Q: What is the starting design, and how does it sit?

A: It is a nanobody against the transcription factor Pcc1 from Caldisphaera. Measured binding plays no part here; all structures and outcomes are predicted.

Target: MDKDSVECTAELVIPNKDANAIAKSLTPDNIKDLPSYLDISCKNENDKLICTIRIKDCKDPKRIMSLKNTLDDLLINIRSIIDSMNI

Starting nanobody: QVQLQESGGGLVQAGGSLRLSCAASGRDFRSLIMGWYRQAPGKERELVATIADDDIEIYADSVRGRFTIARDNAKNTVYLQMNSLNPEDTAVYYCNARWRDPRTGERYDYWGQGTQVTVSS

In silico complex, binder last:
């Protein structure tokens, strides 16, 4: 465990009546091209898919612009996964 | 180009609420990923919330459960509803718009001028 690393977190919220089934399908192993510095864990809450995104080593002051690109790509990939579930 | 205009900042007591607005112009609003970022004195700018499409939202852990981002496509406006404010929320809040060119895949960032939010104890 790298003691100089700073972890930050974000919450992804997707309203969806099938959130429980989606949460079971959205694991790190099931998300194509998930960057190794991101961990994602999802659950259903009142017909919302709630995912906690843990971002390793986020202390770099210039990271915010790179992080935005990464999160945008993640959102597109998650939407594609949900759409492919044919729910 | 995209132009962003924030409003709704101000002084509020701890426990109070504010709603920030950001009006966007210059491109089809539905093609933009909209977000709010904030910067406190002496700190780096940080994510507060972002909304992609009509229903995919990301929140920083420090604001989840208290802040809600929403978009109104008819008014080309994104909102940040801030509840249960505490002094640590004091910062300049910036509206951000991202546009991805569908032909080239290139990404463009646009920033507003910022609006001050001050939470007194």
């Amino acid at each position: 465990m790298d003691k100089d690393s700073v972890e930050c977190t974000a919450e992804l919220v997707i309203p969806n009546k099938d959130a429980n089934a989606i949460a079971k399908s959205l694991t790190p192993d099931n998300i194509k091209d998930l960057p190794s510095y991101l961990d994602i864990s999802c659950k259903n809450e009142n017909d919302k898919l709630i995912c906690t995104i843990r971002i390793k080593d986020c202390k770099d002051p210039k990271r915010i612009m790179s992080l935005k690109n990464t999160l945008d790509d993640l959102l597109i990939n998650i939407r594609s996964i949900i759409d492919s579930m044919n729910i | 180009q995209v132009q962003l205009q924030e409003s709704g900042g101000g002084l509020v007591q701890a426990g109070g609420s504010l709603r920030l607005s950001c009006a966007a112009s210059g491109r089809d609003f539905r093609s933009l990923i909209m977000g709010w970022y904030r910067q406190a004195p002496g700190k780096e700018r940080e994510l507060v919330a972002t909304i992609a499409d009509d229903d995919i939202e990301i929140y920083a852990d420090s604001v989840r459960g208290r802040f809600t981002i929403a978009r109104d496509n008819a008014k080309n406006t994104v909102y940040l509803q801030m509840n249960s404010l505490n002094p640590e929320d004091t910062a300049v809040y910036y509206c951000n718009a991202r546009w991805r060119d569908p032909r080239t895949g290139e990404r463009y960032d646009y920033w507003g001028q910022g609006t001050q939010v001050t939470v007194s104890s």

Numbering is sequential along each chain. The binder's CDR2 pairs backbone to backbone with the target strand at E11 and V13, while binder I56 and I58 rest against target L12 and L75. CDR3 forms salt bridges with target K68, D72 and D73 on a helix. Each variant is built on the best design so far, the reference.

Q: Binder E57 in CDR2 hydrogen-bonds to target V13 through its backbone. Does E57M sacrifice predicted binding strength?

A: No, it improves, and this becomes the reference. Methionine keeps that bond and nestles against target V13 and P15, a nonpolar patch that probably suits it better than a charged glutamate.

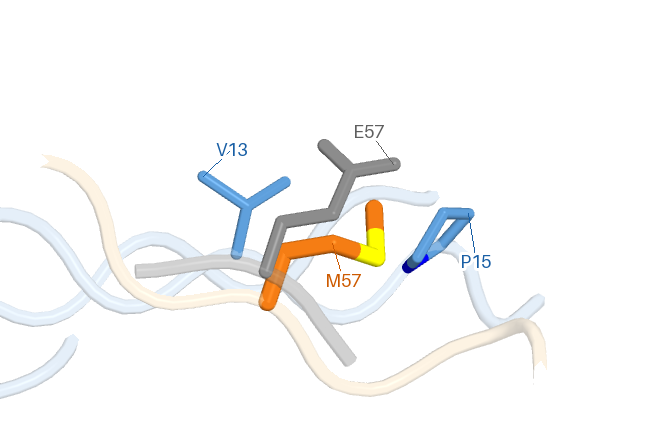
E57M beside target V13 and P15, with the old side chain gray, the new orange and target residues blue. The close-ups each come from a single predicted structure, whose polar contacts are dashed; the text goes by what most predictions agree on, which may be fewer bonds.

Q: Binder I56 touches target I14, L75 and R79; CDR3's R107 touches target N69 and bridges to D73. What is expected of I56S with R107Y?

A: Binding is likely much impaired, with no reliable pose. Serine may leave a hydrophobic patch uncovered, but the pair cannot be separated here.

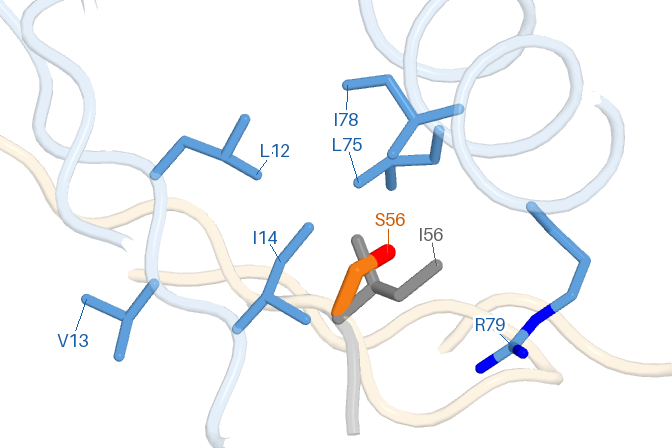
I56S near target I14, L75 and R79.

Q: Binder D55 bridges to target R79; Y59 pairs with target E11 and covers V13. D55I with Y59R: gain, loss or wash?

A: A predicted loss. Isoleucine meets target I14 and R79 without the salt bridge, while arginine only grazes C8, T9 and A10. Either change could be responsible.

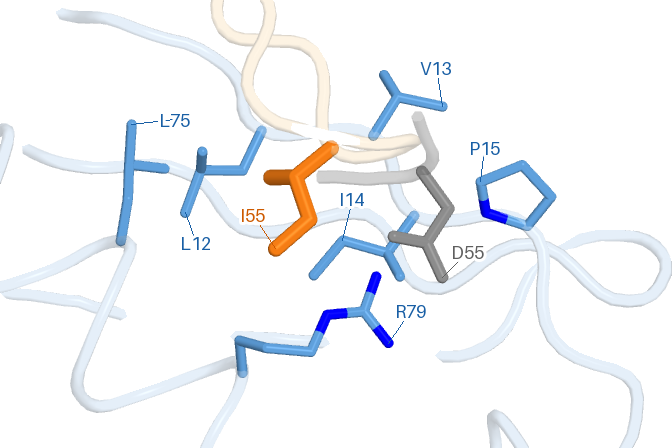
D55I near target I14 and R79.

Q: Binder D53 in CDR2 also bridges to target R79. Does D53K cost binding strength?

A: Yes, heavily in the prediction, which finds no dependable pose. Lysine's positive charge probably repels target R79.

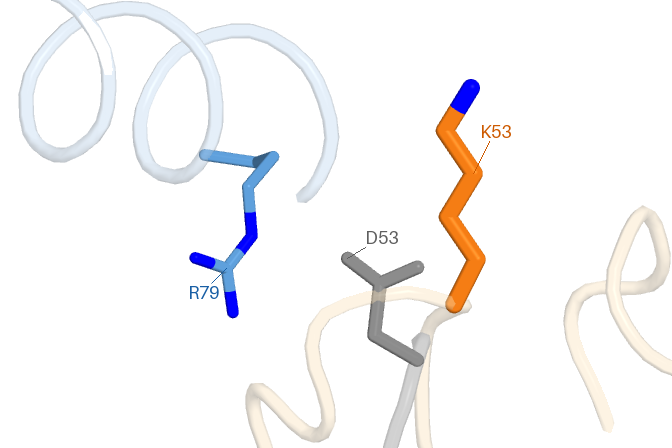
D53K near target R79.

Q: Back at binder Y59, beside target E11 and V13, how should Y59E compare with the reference?

A: It is predicted to be far weaker. The backbone bond to target E11 survives, but the packing on V13 goes, and binder M57 loses its hold on V13 and P15. The ring probably steadies the strand pairing.

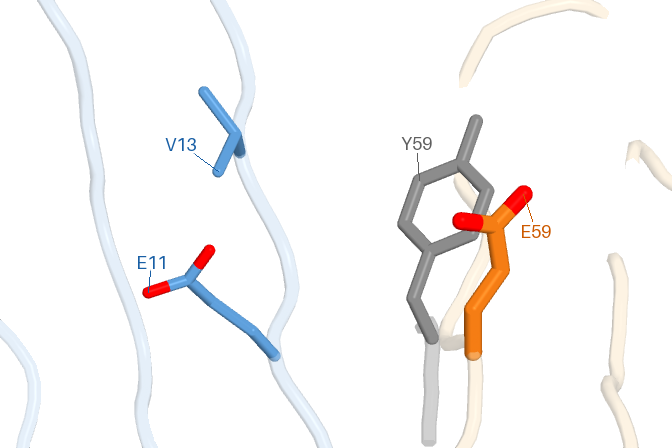
Y59E near target E11 and V13.

Q: Binder M57 lies on target V13 and P15, and I58 among target L12, I53, L71 and L75. M57Y with I58F: gain, loss or wash?

A: A large predicted loss, without a convincing pose. The rings may crowd the strand pairing, though neither can be singled out here.

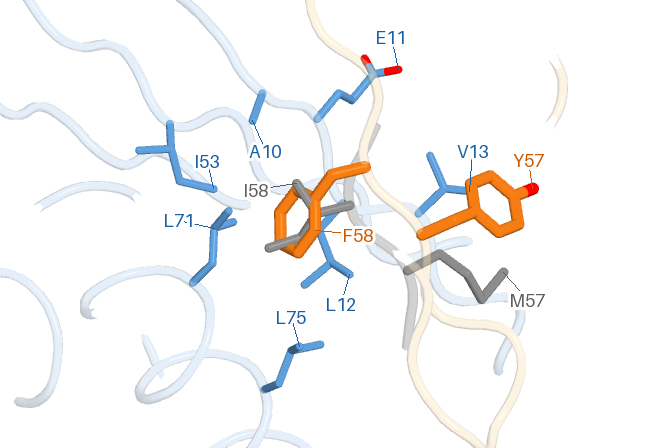
M57Y and I58F near target L12, V13, I53, L71 and L75.

Q: Does R107Y alone, replacing the binder's bridge to target D73, sacrifice strength?

A: Yes, predicted binding weakens. Tyrosine lies against target N69, D72 and D73 and hydrogen-bonds to D73, which apparently cannot replace the charge pair. Binder D55 also loses its bridge to target R79.

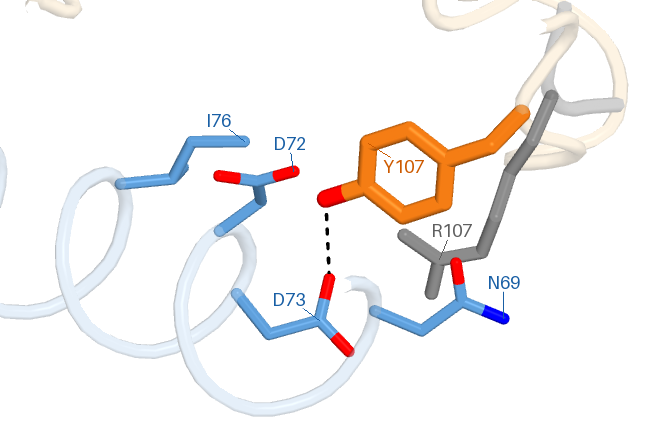
R107Y near target N69, D72 and D73.

Q: Binder A52 in CDR2 rests on target L75. What is the expected outcome of A52L?

A: Binding is likely impaired. The pose shifts, leucine meets target K68 instead, and binder I58 leaves target L12 and L75. Leucine seems too large for this space.

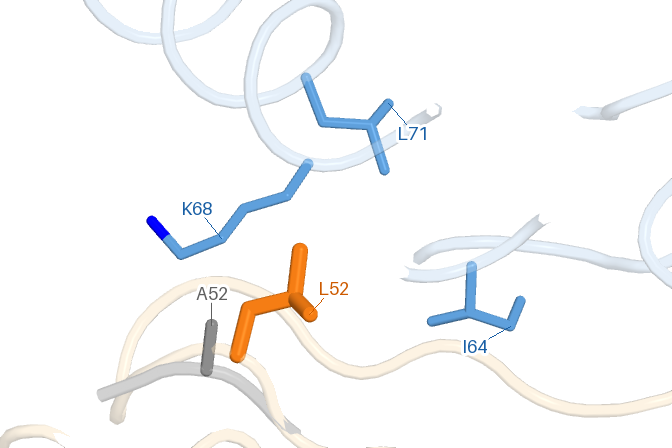
A52L near target I64, K68 and L71.

Q: And M57Y alone, where the binder covers target V13 and P15: gain, loss or wash?

A: A large predicted loss, with no trustworthy pose. This edit could account for the earlier pair's result by itself. A rigid ring presumably cannot settle where flexible methionine does.

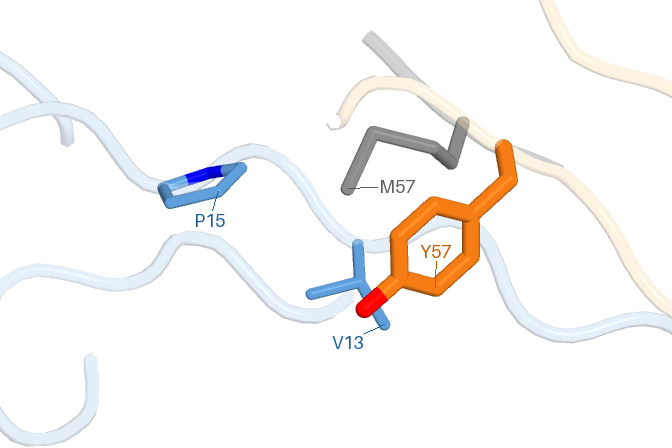
M57Y near target V13 and P15.

Q: Binder R100 in CDR3 just brushes target D73 and I76. Does R100H sacrifice strength?

A: Yes, it is predicted to. Histidine settles on target I76, while binder I33 loses its contact there. Being shorter and mostly neutral, histidine may also offer target D73 little.

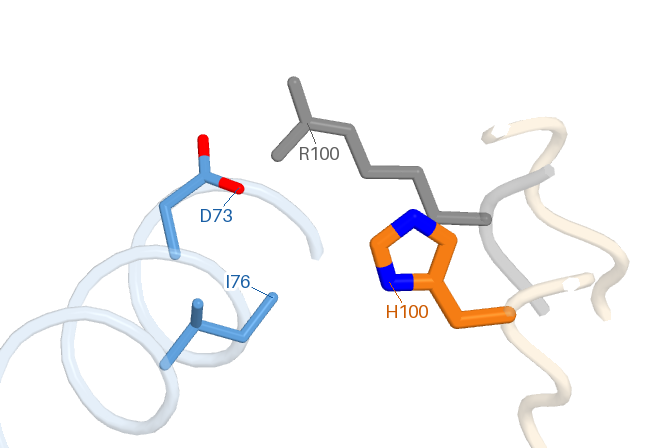
R100H near target D73 and I76.

Q: Returning to binder R107, against target N69 and D73, what is expected of R107K?

A: Binding is likely weaker. Lysine keeps the salt bridge but not the N69 contact, and binder I33 and A52 slip off the target helix. Arginine's shape seems to matter alongside its charge.

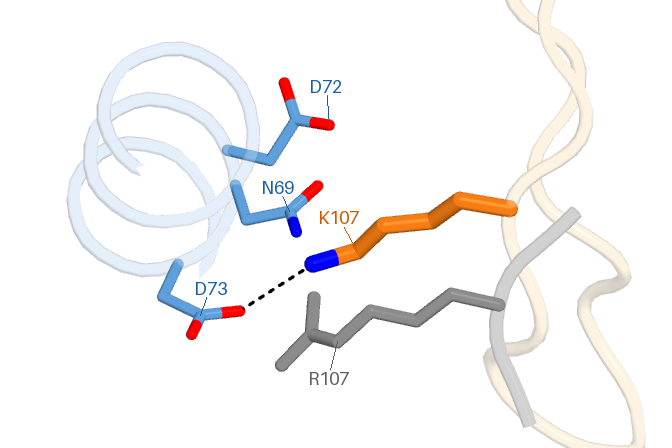
R107K near target N69, D72 and D73.

Q: Binder I56 sits on target I14, L75 and R79, and CDR3's D109 now only skims target K68. I56L with D109G: gain, loss or wash?

A: A large predicted loss, with no settled pose. Leucine's different branching may fit poorly, or glycine may loosen CDR3.

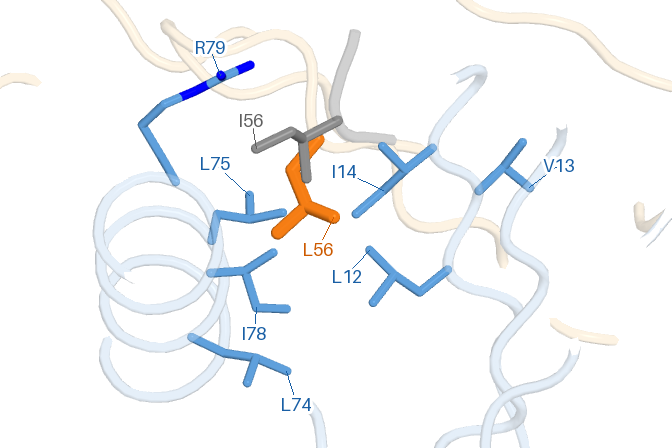
I56L near target I14, L75 and R79.

Q: Does R100K, at the binder's light contact with target D73 and I76, sacrifice strength?

A: No, predicted strength improves, making this the reference. Lysine forms a salt bridge with target D73, probably placing its charge better than arginine did.

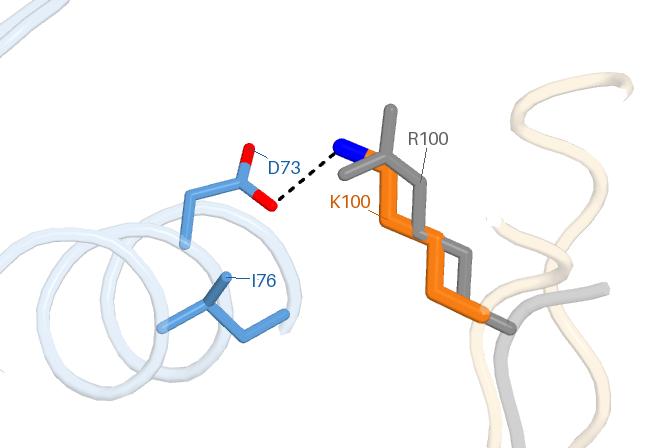
R100K near target D73 and I76.

Q: What is expected of I56T alone, where the binder meets target I14, L75 and R79?

A: Binding is likely much impaired, and no clear pose emerges. Threonine keeps the branching but is smaller and polar, suggesting that this patch needs isoleucine's nonpolar bulk.

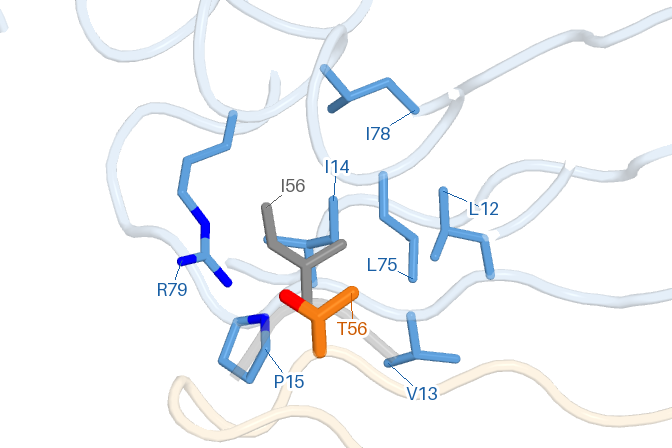
I56T near target I14, L75 and R79.

Q: Binder D53 bridges to target R79, while CDR3's W99 has no lasting contact. D53G with W99Y: gain, loss or wash?

A: A predicted gain, and both edits enter the reference. Neither new residue holds the target, though binder I56 now reaches target I78 as some nearby packing lapses. The contacts explain little, and neither edit can take the credit. The bridge appears dispensable, so D53K probably suffered from what lysine added.

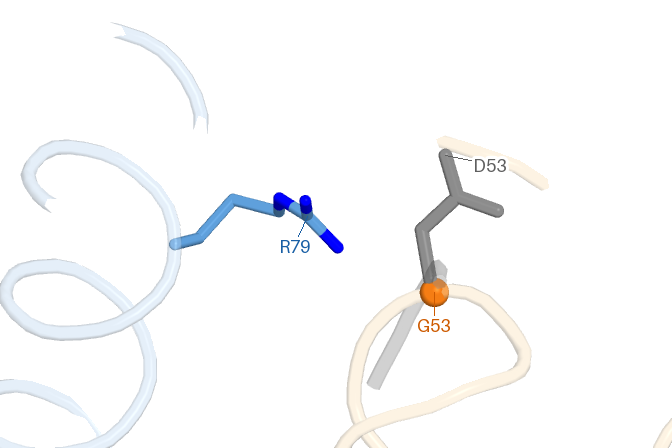
D53G near target R79.

Q: Binder D54 in CDR2 has no stable target contact. Does D54E sacrifice strength?

A: No, predicted strength is preserved, and the reference stays. Glutamate keeps the charge and likewise engages nothing.

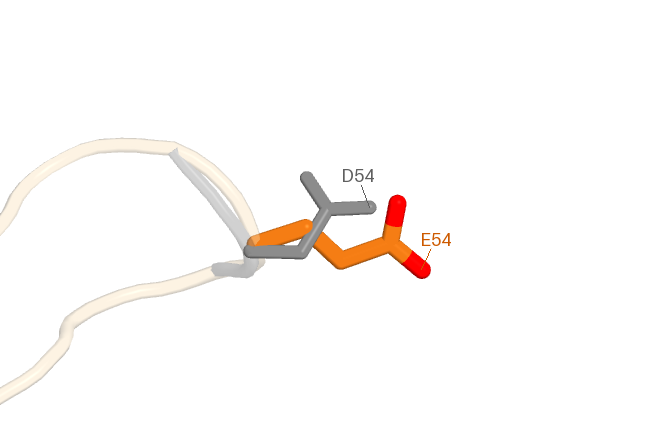
D54E, with no target residue close enough to draw.

Q: Binder R30 in CDR1 also lacks a regular contact. How should R30S compare?

A: Binding is likely comparable, so the reference stands. Serine stays clear of the target too, suggesting this charge contributes little.

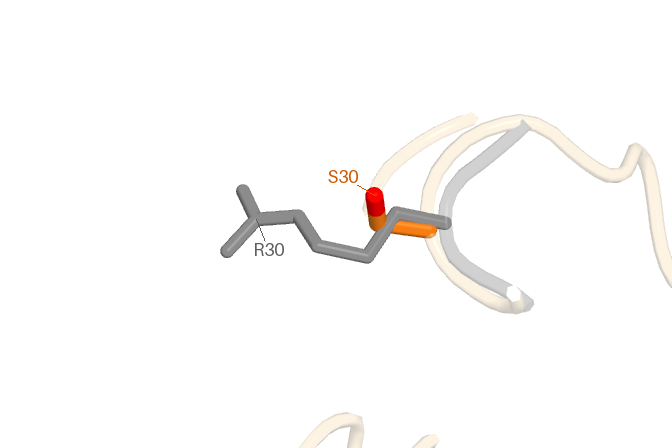
R30S, with no target residue in drawing range.

Q: At binder A52, against target L75, is A52V a gain, loss or wash?

A: A predicted wash, and it is not kept. Valine touches target L75 and R79, but binder I56 loses L75, so the changes may cancel.

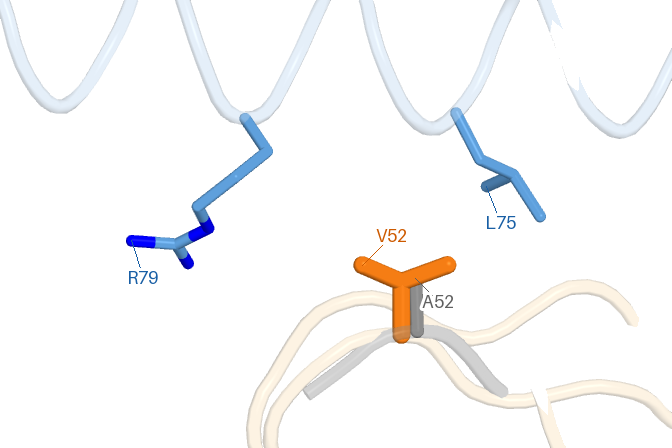
A52V near target L75 and R79.

Q: Which design is best overall?

A: The one carrying E57M, R100K, D53G and W99Y. It is predicted to bind far better than the start, with a confidently modelled interface.

Final nanobody: QVQLQESGGGLVQAGGSLRLSCAASGRDFRSLIMGWYRQAPGKERELVATIAGDDIMIYADSVRGRFTIARDNAKNTVYLQMNSLNPEDTAVYYCNARYKDPRTGERYDYWGQGTQVTVSS

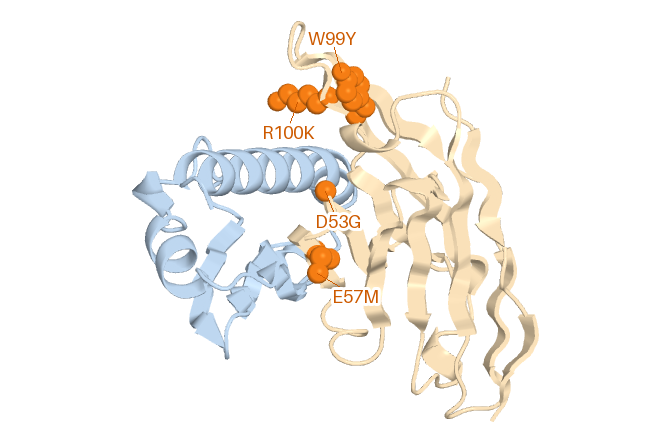
The final complex, with the target pale blue, the binder pale orange and side chains that differ from the start as orange spheres.

Q: What does this target want from a binder?

A: The predictions favor backbone pairing along target T9, E11 and V13, supported by flexible, nonpolar M57 and aromatic Y59 on the binder. Binder I56 and I58 cover the hydrophobic patch around target L12, I14 and L75, with room for alanine or valine at binder 52.

Along the target helix they favor complementary charges: binder R98 for D72, K100 and R107 for D73, D109 for K68, and D55 for R79, though not all were tested individually. Binder 30 and 54 look tolerant.

On the binder, they argue against leucine at 52, lysine at 53, a small polar residue at 56, tyrosine at 57, glutamate at 59, histidine at 100, and trading R107 for lysine or tyrosine.